# Mutations in a nanobody directed at dephospho-CoA kinase

The target was dephospho-CoA kinase from unclassified Elusimicrobiota.

Target sequence: MRIIGLTGGIASGKSLVLNEFQRVGISIISADAIAREIFYKKDVLIEVKKIFGTVDRNRIANIIFSNSKKKKLLEKIIHPKVVFELRKQIDKLRKRKLKIVIVDIPLLYEVGLEYLFNKIIVVNCSKEQQIERLIKRDKISIKEALKKIKSQITLSNKINKADYVIDNKDTKSKIKKEVKKILDKIL

Starting nanobody, numbered sequentially along the chain: QVQLQESGGGLVQAGGSLRLSCAASGRTLDDYAMGWFRQAPGKEREFVAAISSSGGTTNYADSVKGRFTISRDNAKNTVYLQMNSLKPEDTAVYYCAAEEEGGMLGLNIYWGQGTQVTVSS

Predicted structure:
């Protein structure tokens, strides 16, 4: 079974690419969905309450926005459990003898998860598109949008490390062609 | 900000069905995971179901697996929860939620106002 990482930058529009993989019958695993489940686990809530004094996710998000030390503490609780669950879900699909799985991992390079994947796809867009989409999506200032973009490894650095790049600057029909081309090379 | 409005709640007999809807305004849902949570009187808010921004990944609480189905229609900016084989323990206020993806931390949830579901025995 081929294990393919899919990532991009904030607001790069991965959903269009993921929709196309899903439309053609490819199984998808979401790292964010796993993180959501992990956060509600009893052992995780106990540790979170010790560090933050609360389990309110919005209050925690505000705290870690301005406190990098506490952000790293939360990452140390959540990310190892996400990786463990990712491996567990991949093993289930391998036992079903699927040919390919796409793993949607927004922070693939930032967390150092390259070793999990046979190939890595990066969904690209321009920095201007990222800014525009963030402002419209989140109703935030340009300054806040730039801060969110700067919190991640740049798209150009991710593209240099990727096995495949899909440009989300293009029409839906071109995305279909690019997905088919990648699947022909992998399968 | 995302503004979320739930509808479709009500009173139903055990074994019955309801379909909840959640309409979003102010933003498109294209880049948000969507979820349903519930809170019974005197209990903490609990996770029910979630669907990724693409719609390709769904997750369910063990208590609702096989009975509830989450879906989304991004063209209509709407998320649905089909609830079948309802039980009295499903009685709660149901909240629609939008979650910002990309952090891998399970944070930044925006909430609707809730809709009451009451299941009579």

All structures and binding outcomes were computed from modelled interfaces, and none was measured.

## Step 1: p.Asp30Glu, p.Glu101Val and p.Leu105Arg

These mutations altered CDR1 and CDR3 of a nanobody that could not be reliably placed on the target. The predicted result was weaker binding. The variant's placement was also uncertain, so contacts offered no explanation, and the starting sequence was kept.

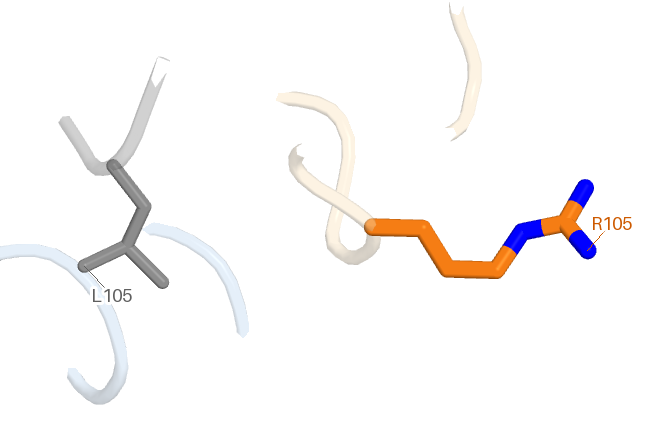
The p.Leu105Arg site, with the old binder laid onto the new pose, shows the old side chain in gray and the new in orange, with no target residue (blue in close-ups) near enough to draw. The close-ups each come from a single predicted structure, whose polar contacts are dashed; some don't hold up in repeat predictions, and the text doesn't count them.

## Step 2: p.Gly56Val and p.Glu101Gln

Neither Gly56 in CDR2 nor Glu101 in CDR3 had assignable contacts. When both were replaced, predicted binding strengthened greatly, and the variant became the best design so far. Val56 lay against target Leu18, Gln22 and Ile28, and Gln101 against target Pro106. Valine plausibly supplied a hydrophobic anchor that glycine could not, although neither mutation was tested alone.

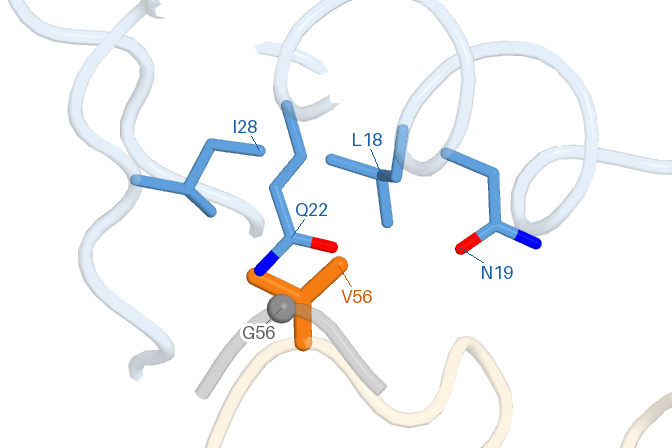
The p.Gly56Val site is shown with target Leu18, Asn19, Gln22 and Ile28.

## Step 3: p.Gly103Thr

Gly103 in CDR3 grazed target Leu107 and Val111. Here the mutation lowered predicted binding and was dropped. Thr103 made a backbone hydrogen bond to target His79, but the nanobody shifted and its Asp31 lost a salt bridge to target Arg137. That rearrangement may have outweighed the local gain.

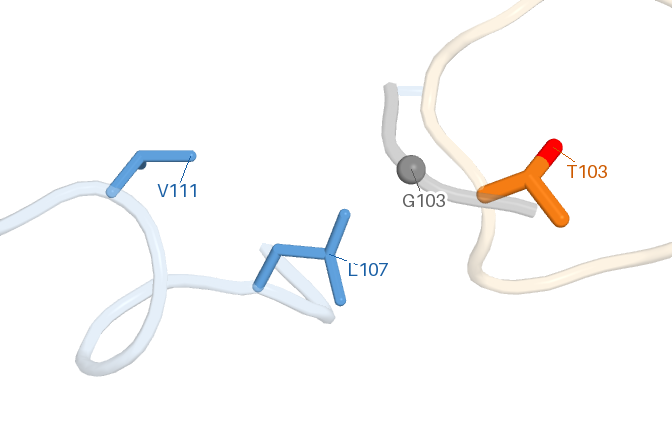
The p.Gly103Thr site is shown with target Leu107 and Val111.

## Step 4: p.Ala33Ser and p.Gly102Asp

The nanobody's Ala33 in CDR1 lightly contacted target Arg36, while Gly102 in CDR3 brushed target Pro106 and Leu107. The prediction for the pair was strongly unfavorable, and it was discarded. No dependable binding mode remained. A charge beside nonpolar residues may have been costly, but the cause was unresolved.

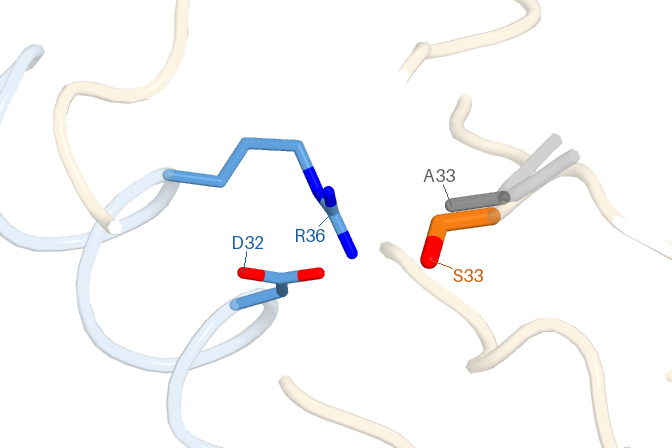
The p.Ala33Ser site is shown with target Asp32 and Arg36.

## Step 5: p.Ser53Ala

Ser53 in CDR2 hydrogen-bonded to target Ser15. With alanine, predicted binding improved, and the mutation was carried forward. Ala53 only skimmed that serine, so the contacts did not explain the gain, though the hydroxyl appeared dispensable.

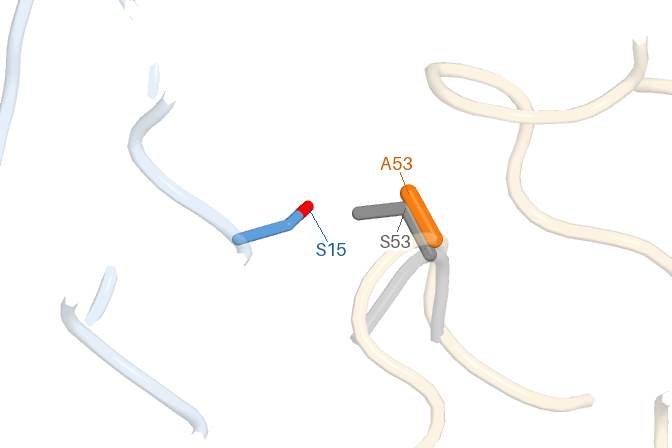
The p.Ser53Ala site is shown with target Ser15.

## Step 6: p.Ile109Pro

Ile109 in CDR3 rested against target Arg57 and made a backbone hydrogen bond to target Asn58. For this variant, predicted affinity fell sharply, and isoleucine was retained. Proline, which lacks a backbone amide hydrogen, kept only faint contact with Asn58, while the nanobody's Leu105 left target Ala35 and Arg36. The loop probably accommodated the rigid residue poorly in this sequence context.

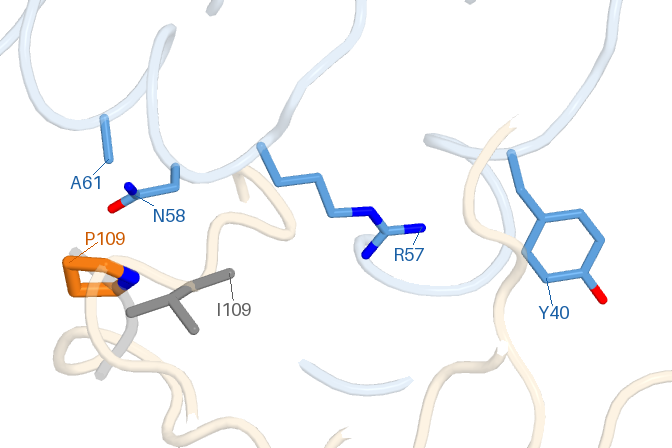
The p.Ile109Pro site is shown with target Tyr40, Arg57, Asn58 and Ala61.

## Step 7: p.Asn59Ile and p.Met104Gln

Asn59 in CDR2 hydrogen-bonded to target Arg36 and the backbone of target Ala33. Met104 in CDR3 nestled against target His79, Val82 and Leu113. The computed result was much poorer binding, and neither mutation was kept. The variant had no reliable placement, perhaps because a polar site received a hydrocarbon and a largely nonpolar site an amide.

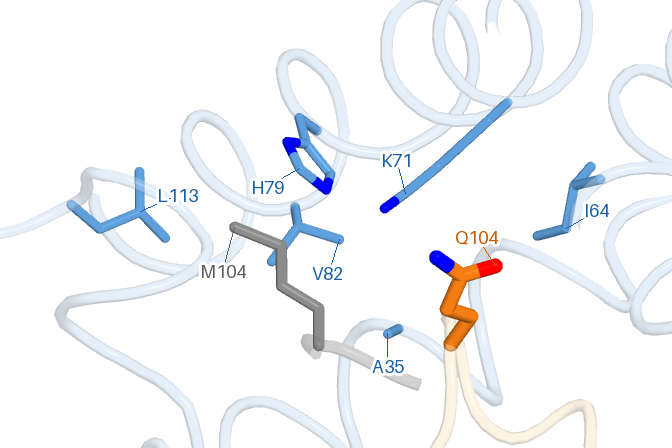
The p.Met104Gln variant, laid onto the earlier pose, is shown with nearby target residues including His79, Val82 and Leu113.

## Step 8: p.Tyr32Leu and p.Ala33Leu

In CDR1, Tyr32 grazed target Asp138, and Ala33 grazed target Asp32 and Arg36. When both became leucine, binding was predicted to weaken greatly, and the pair was dropped. The complex could no longer be modelled with confidence. Leucines may have suited these charged surroundings poorly, although such light contacts explained little.

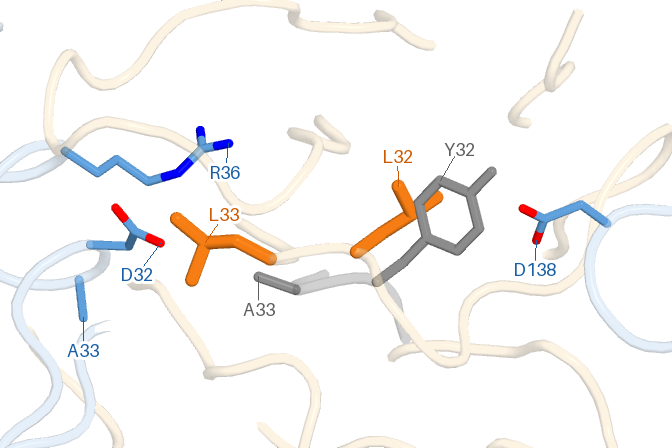
The p.Tyr32Leu and p.Ala33Leu sites are shown with target Asp32, Ala33, Arg36 and Asp138.

## Step 9: p.Gln101Glu, p.Gly103Thr and p.Ile109Pro

In CDR3, Gln101 lay against target Pro106, with Gly103 marginally touching the same loop, and Ile109 engaged target Arg57 and Asn58. Here the combination raised predicted binding and became the best design so far. The restored Glu101 formed a salt bridge with target Arg36, despite the nearby acidic target Asp32 and Asp104. Thr103 made a backbone hydrogen bond to target His79, Pro109 met target Ala61, and the nanobody's Glu100 gained a salt bridge to target Arg137. Threonine and proline had each been unfavorable alone, which suggested that their effects depended on the rest of the loop.

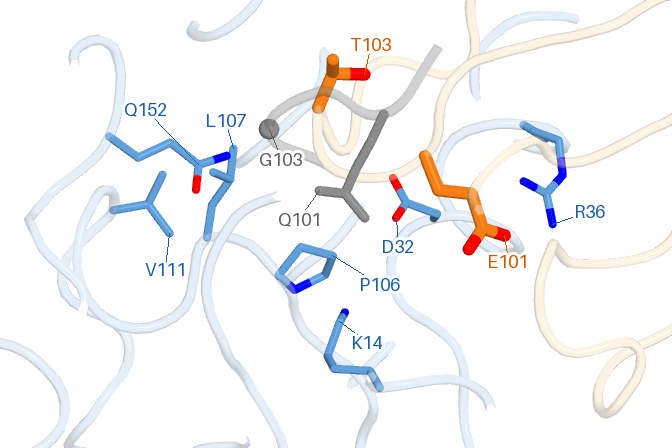
The p.Gln101Glu and p.Gly103Thr sites are shown with target residues including Asp32, Arg36 and Pro106.

## Step 10: p.Ser54His

Ser54 in CDR2 sat against target Ser15 and Leu18, with a backbone hydrogen bond to target Asn19. The prediction for histidine was strongly unfavorable, so serine stayed. His54 kept the packing but lost that bond, and the nanobody's Thr28 lost its backbone bond to target Arg137. The ring was probably too bulky here.

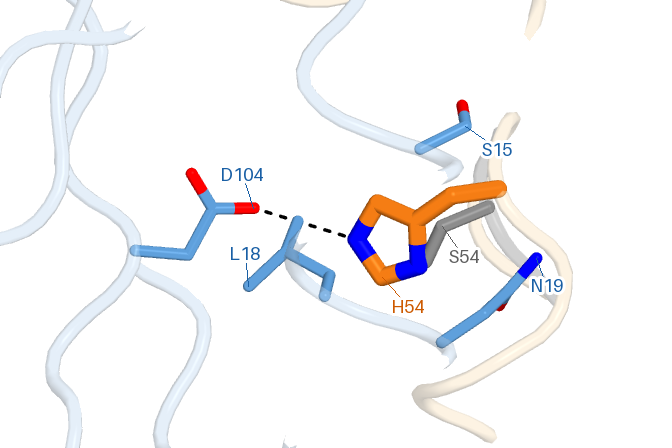
The p.Ser54His site is shown with target Ser15, Leu18, Asn19 and Asp104.

## Step 11: p.Tyr32Phe and p.Leu105Glu

Tyr32 leaned on target Arg137 and hydrogen-bonded to target Asp138, while Leu105 lay along target Leu74, Glu75 and Ile78. With these mutations, predicted binding weakened, and both were set aside. Phe32, lacking the hydroxyl, held no lasting contact. Glu105 still reached Leu74 but brought a negative charge near Glu75. Either change could have been responsible.

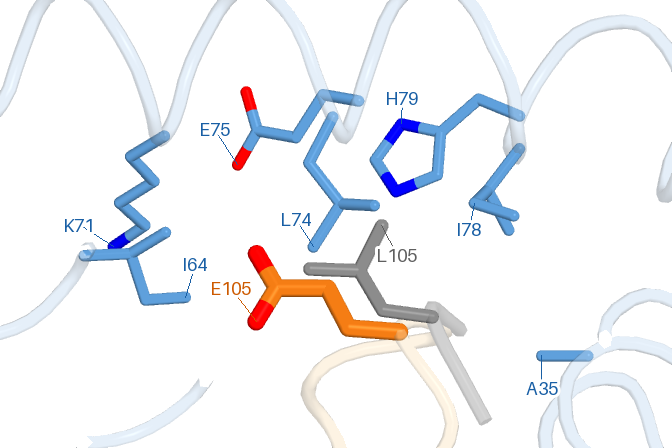
The p.Leu105Glu site is shown with target residues including Leu74, Glu75 and Ile78.

## Step 12: p.Thr28Ser, p.Asp30Asn and p.Gly102Ser

In CDR1, Thr28 shared a backbone hydrogen bond with target Arg137, which Asp30 also contacted. Gly102 bonded through its backbone to target Asp32. For this variant, predicted affinity fell, and it was not retained. Ser28 and Asn30 disengaged, Ser102 lost the Asp32 bond, and the nanobody's Asp31 lost its salt bridge. Even these modest substitutions apparently disturbed how the loops sat.

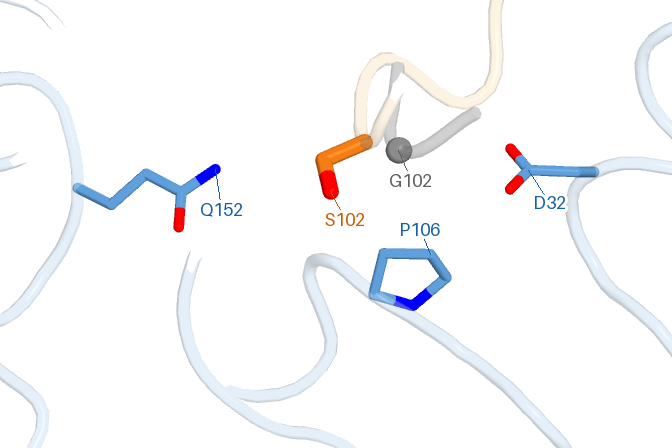
The p.Gly102Ser site is shown with target Asp32, Pro106 and Gln152.

## Step 13: p.Leu107Ile and p.Asn108Phe

The nanobody's Leu107 in CDR3 occupied a patch formed by target Phe39, Arg57, Ile60, Ala61, Ile64 and Leu74, and Asn108 hydrogen-bonded to target Tyr40. The computed result was better binding, and both mutations were adopted. Ile107 kept the patch apart from Ile60 and Ile64, while Phe108 lay against target Arg36 and Tyr40. An aromatic ring can suit both arginine and tyrosine, but its contribution was not isolated.

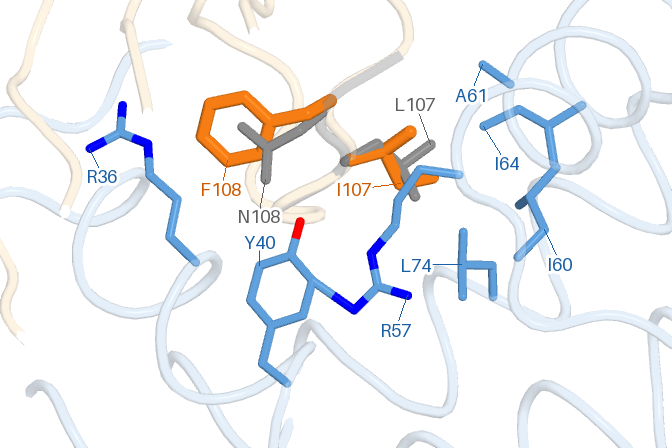
The p.Leu107Ile and p.Asn108Phe sites are shown with target residues including Arg36, Tyr40, Arg57 and Leu74.

## Step 14: p.Ser52Asp and p.Pro109Gln

Ser52 in CDR2 brushed target Arg36, and Pro109 rested on target Ala61. When both were replaced, predicted binding was essentially unchanged, and the best design so far stood. Asp52 formed no salt bridge, and Gln109 only skimmed Ala61, suggesting some tolerance at these positions.

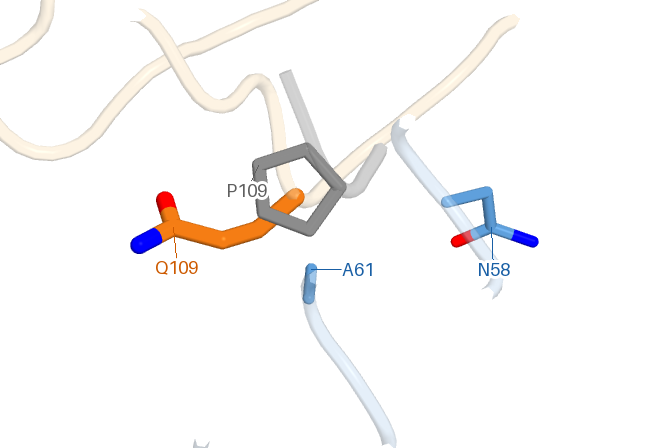
The p.Pro109Gln site is shown with target Asn58 and Ala61.

## Step 15: p.Ser52Asn and p.Thr57Gly

In CDR2, Ser52 lightly contacted target Arg36, and Thr57 sat against target Ser30 and Ala33. Here the pair lowered predicted binding and was dropped. Asn52 gained hydrogen bonds to Ser30 and Arg36, but Gly57 made little contact, and the nanobody's Ser54 and Val56 lost interactions with target Asn19. Removing the threonine may have loosened the loop.

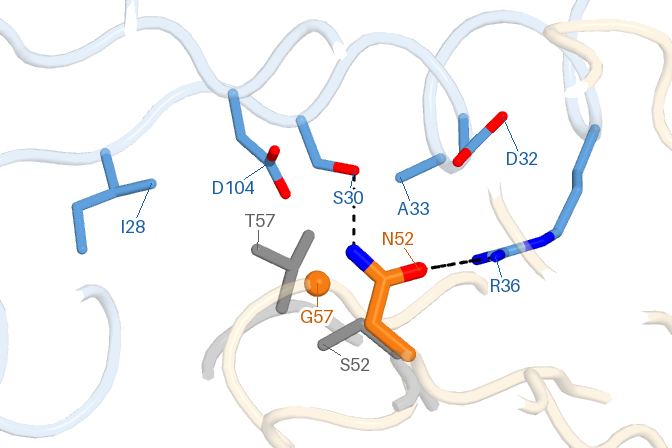
The p.Ser52Asn and p.Thr57Gly sites are shown with target residues including Ser30, Ala33 and Arg36.

## Step 16: p.Asp30Tyr, p.Asp31Leu and p.Phe108Leu

Both CDR1 aspartates contacted target Arg137, Asp31 through a salt bridge, while Phe108 covered target Arg36 and Tyr40. The prediction was strongly unfavorable, and the mutations were discarded. Tyr30 disengaged, Leu31 touched Arg137 without a salt bridge, and Leu108 kept the phenylalanine's partners. Lost charge complementarity was a likely cause, although the missing ring may also have mattered.

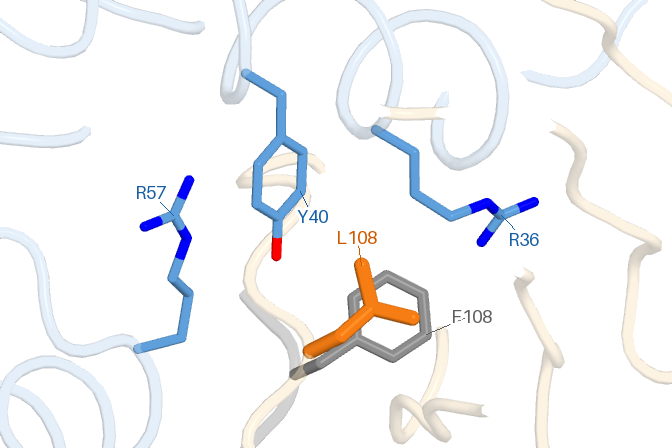
The p.Phe108Leu site is shown with target Arg36, Tyr40 and Arg57.

## The final design and the target's preferences

The best design overall came from step 13 and carried p.Ser53Ala, p.Gly56Val, p.Gly103Thr, p.Leu107Ile, p.Asn108Phe and p.Ile109Pro. Its interface was confidently modelled, and its predicted binding far exceeded that of the starting nanobody.

Final sequence: QVQLQESGGGLVQAGGSLRLSCAASGRTLDDYAMGWFRQAPGKEREFVAAISASGVTTNYADSVKGRFTISRDNAKNTVYLQMNSLKPEDTAVYYCAAEEEGTMLGIFPYWGQGTQVTVSS

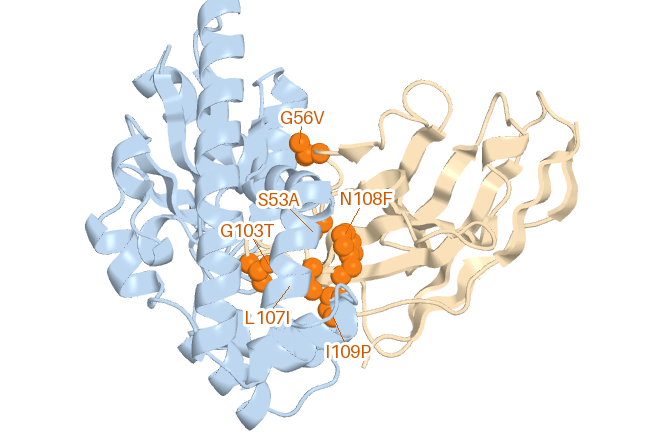
The final complex shows the target in pale blue and the nanobody in pale orange, with side chains that differ from the start as orange spheres.

The predictions favored hydrophobic nanobody residues at several sites: Val56 against target Leu18 and Ile28, Met104 by target His79 and Ile105, Leu105 and Ile107 around target Leu74, and Phe108 against target Arg36 and Tyr40. They also favored acidic partners for the target's arginines, with Asp31 and Glu100 facing Arg137, and Glu99 and Glu101 facing Arg36. The nanobody's Tyr32 and Asn59 supplied hydrogen bonds, while small residues at 53, 54 and 102 appeared to suit the loops.

The predictions disfavored bulk at position 54 and, in combined mutations, polar replacements at 104 and 105, glycine at 57, and loss of the CDR1 acids or the Tyr32 hydroxyl. Thr103 and Pro109 were favored only when introduced together with Glu101, so CDR3 was best judged as a whole.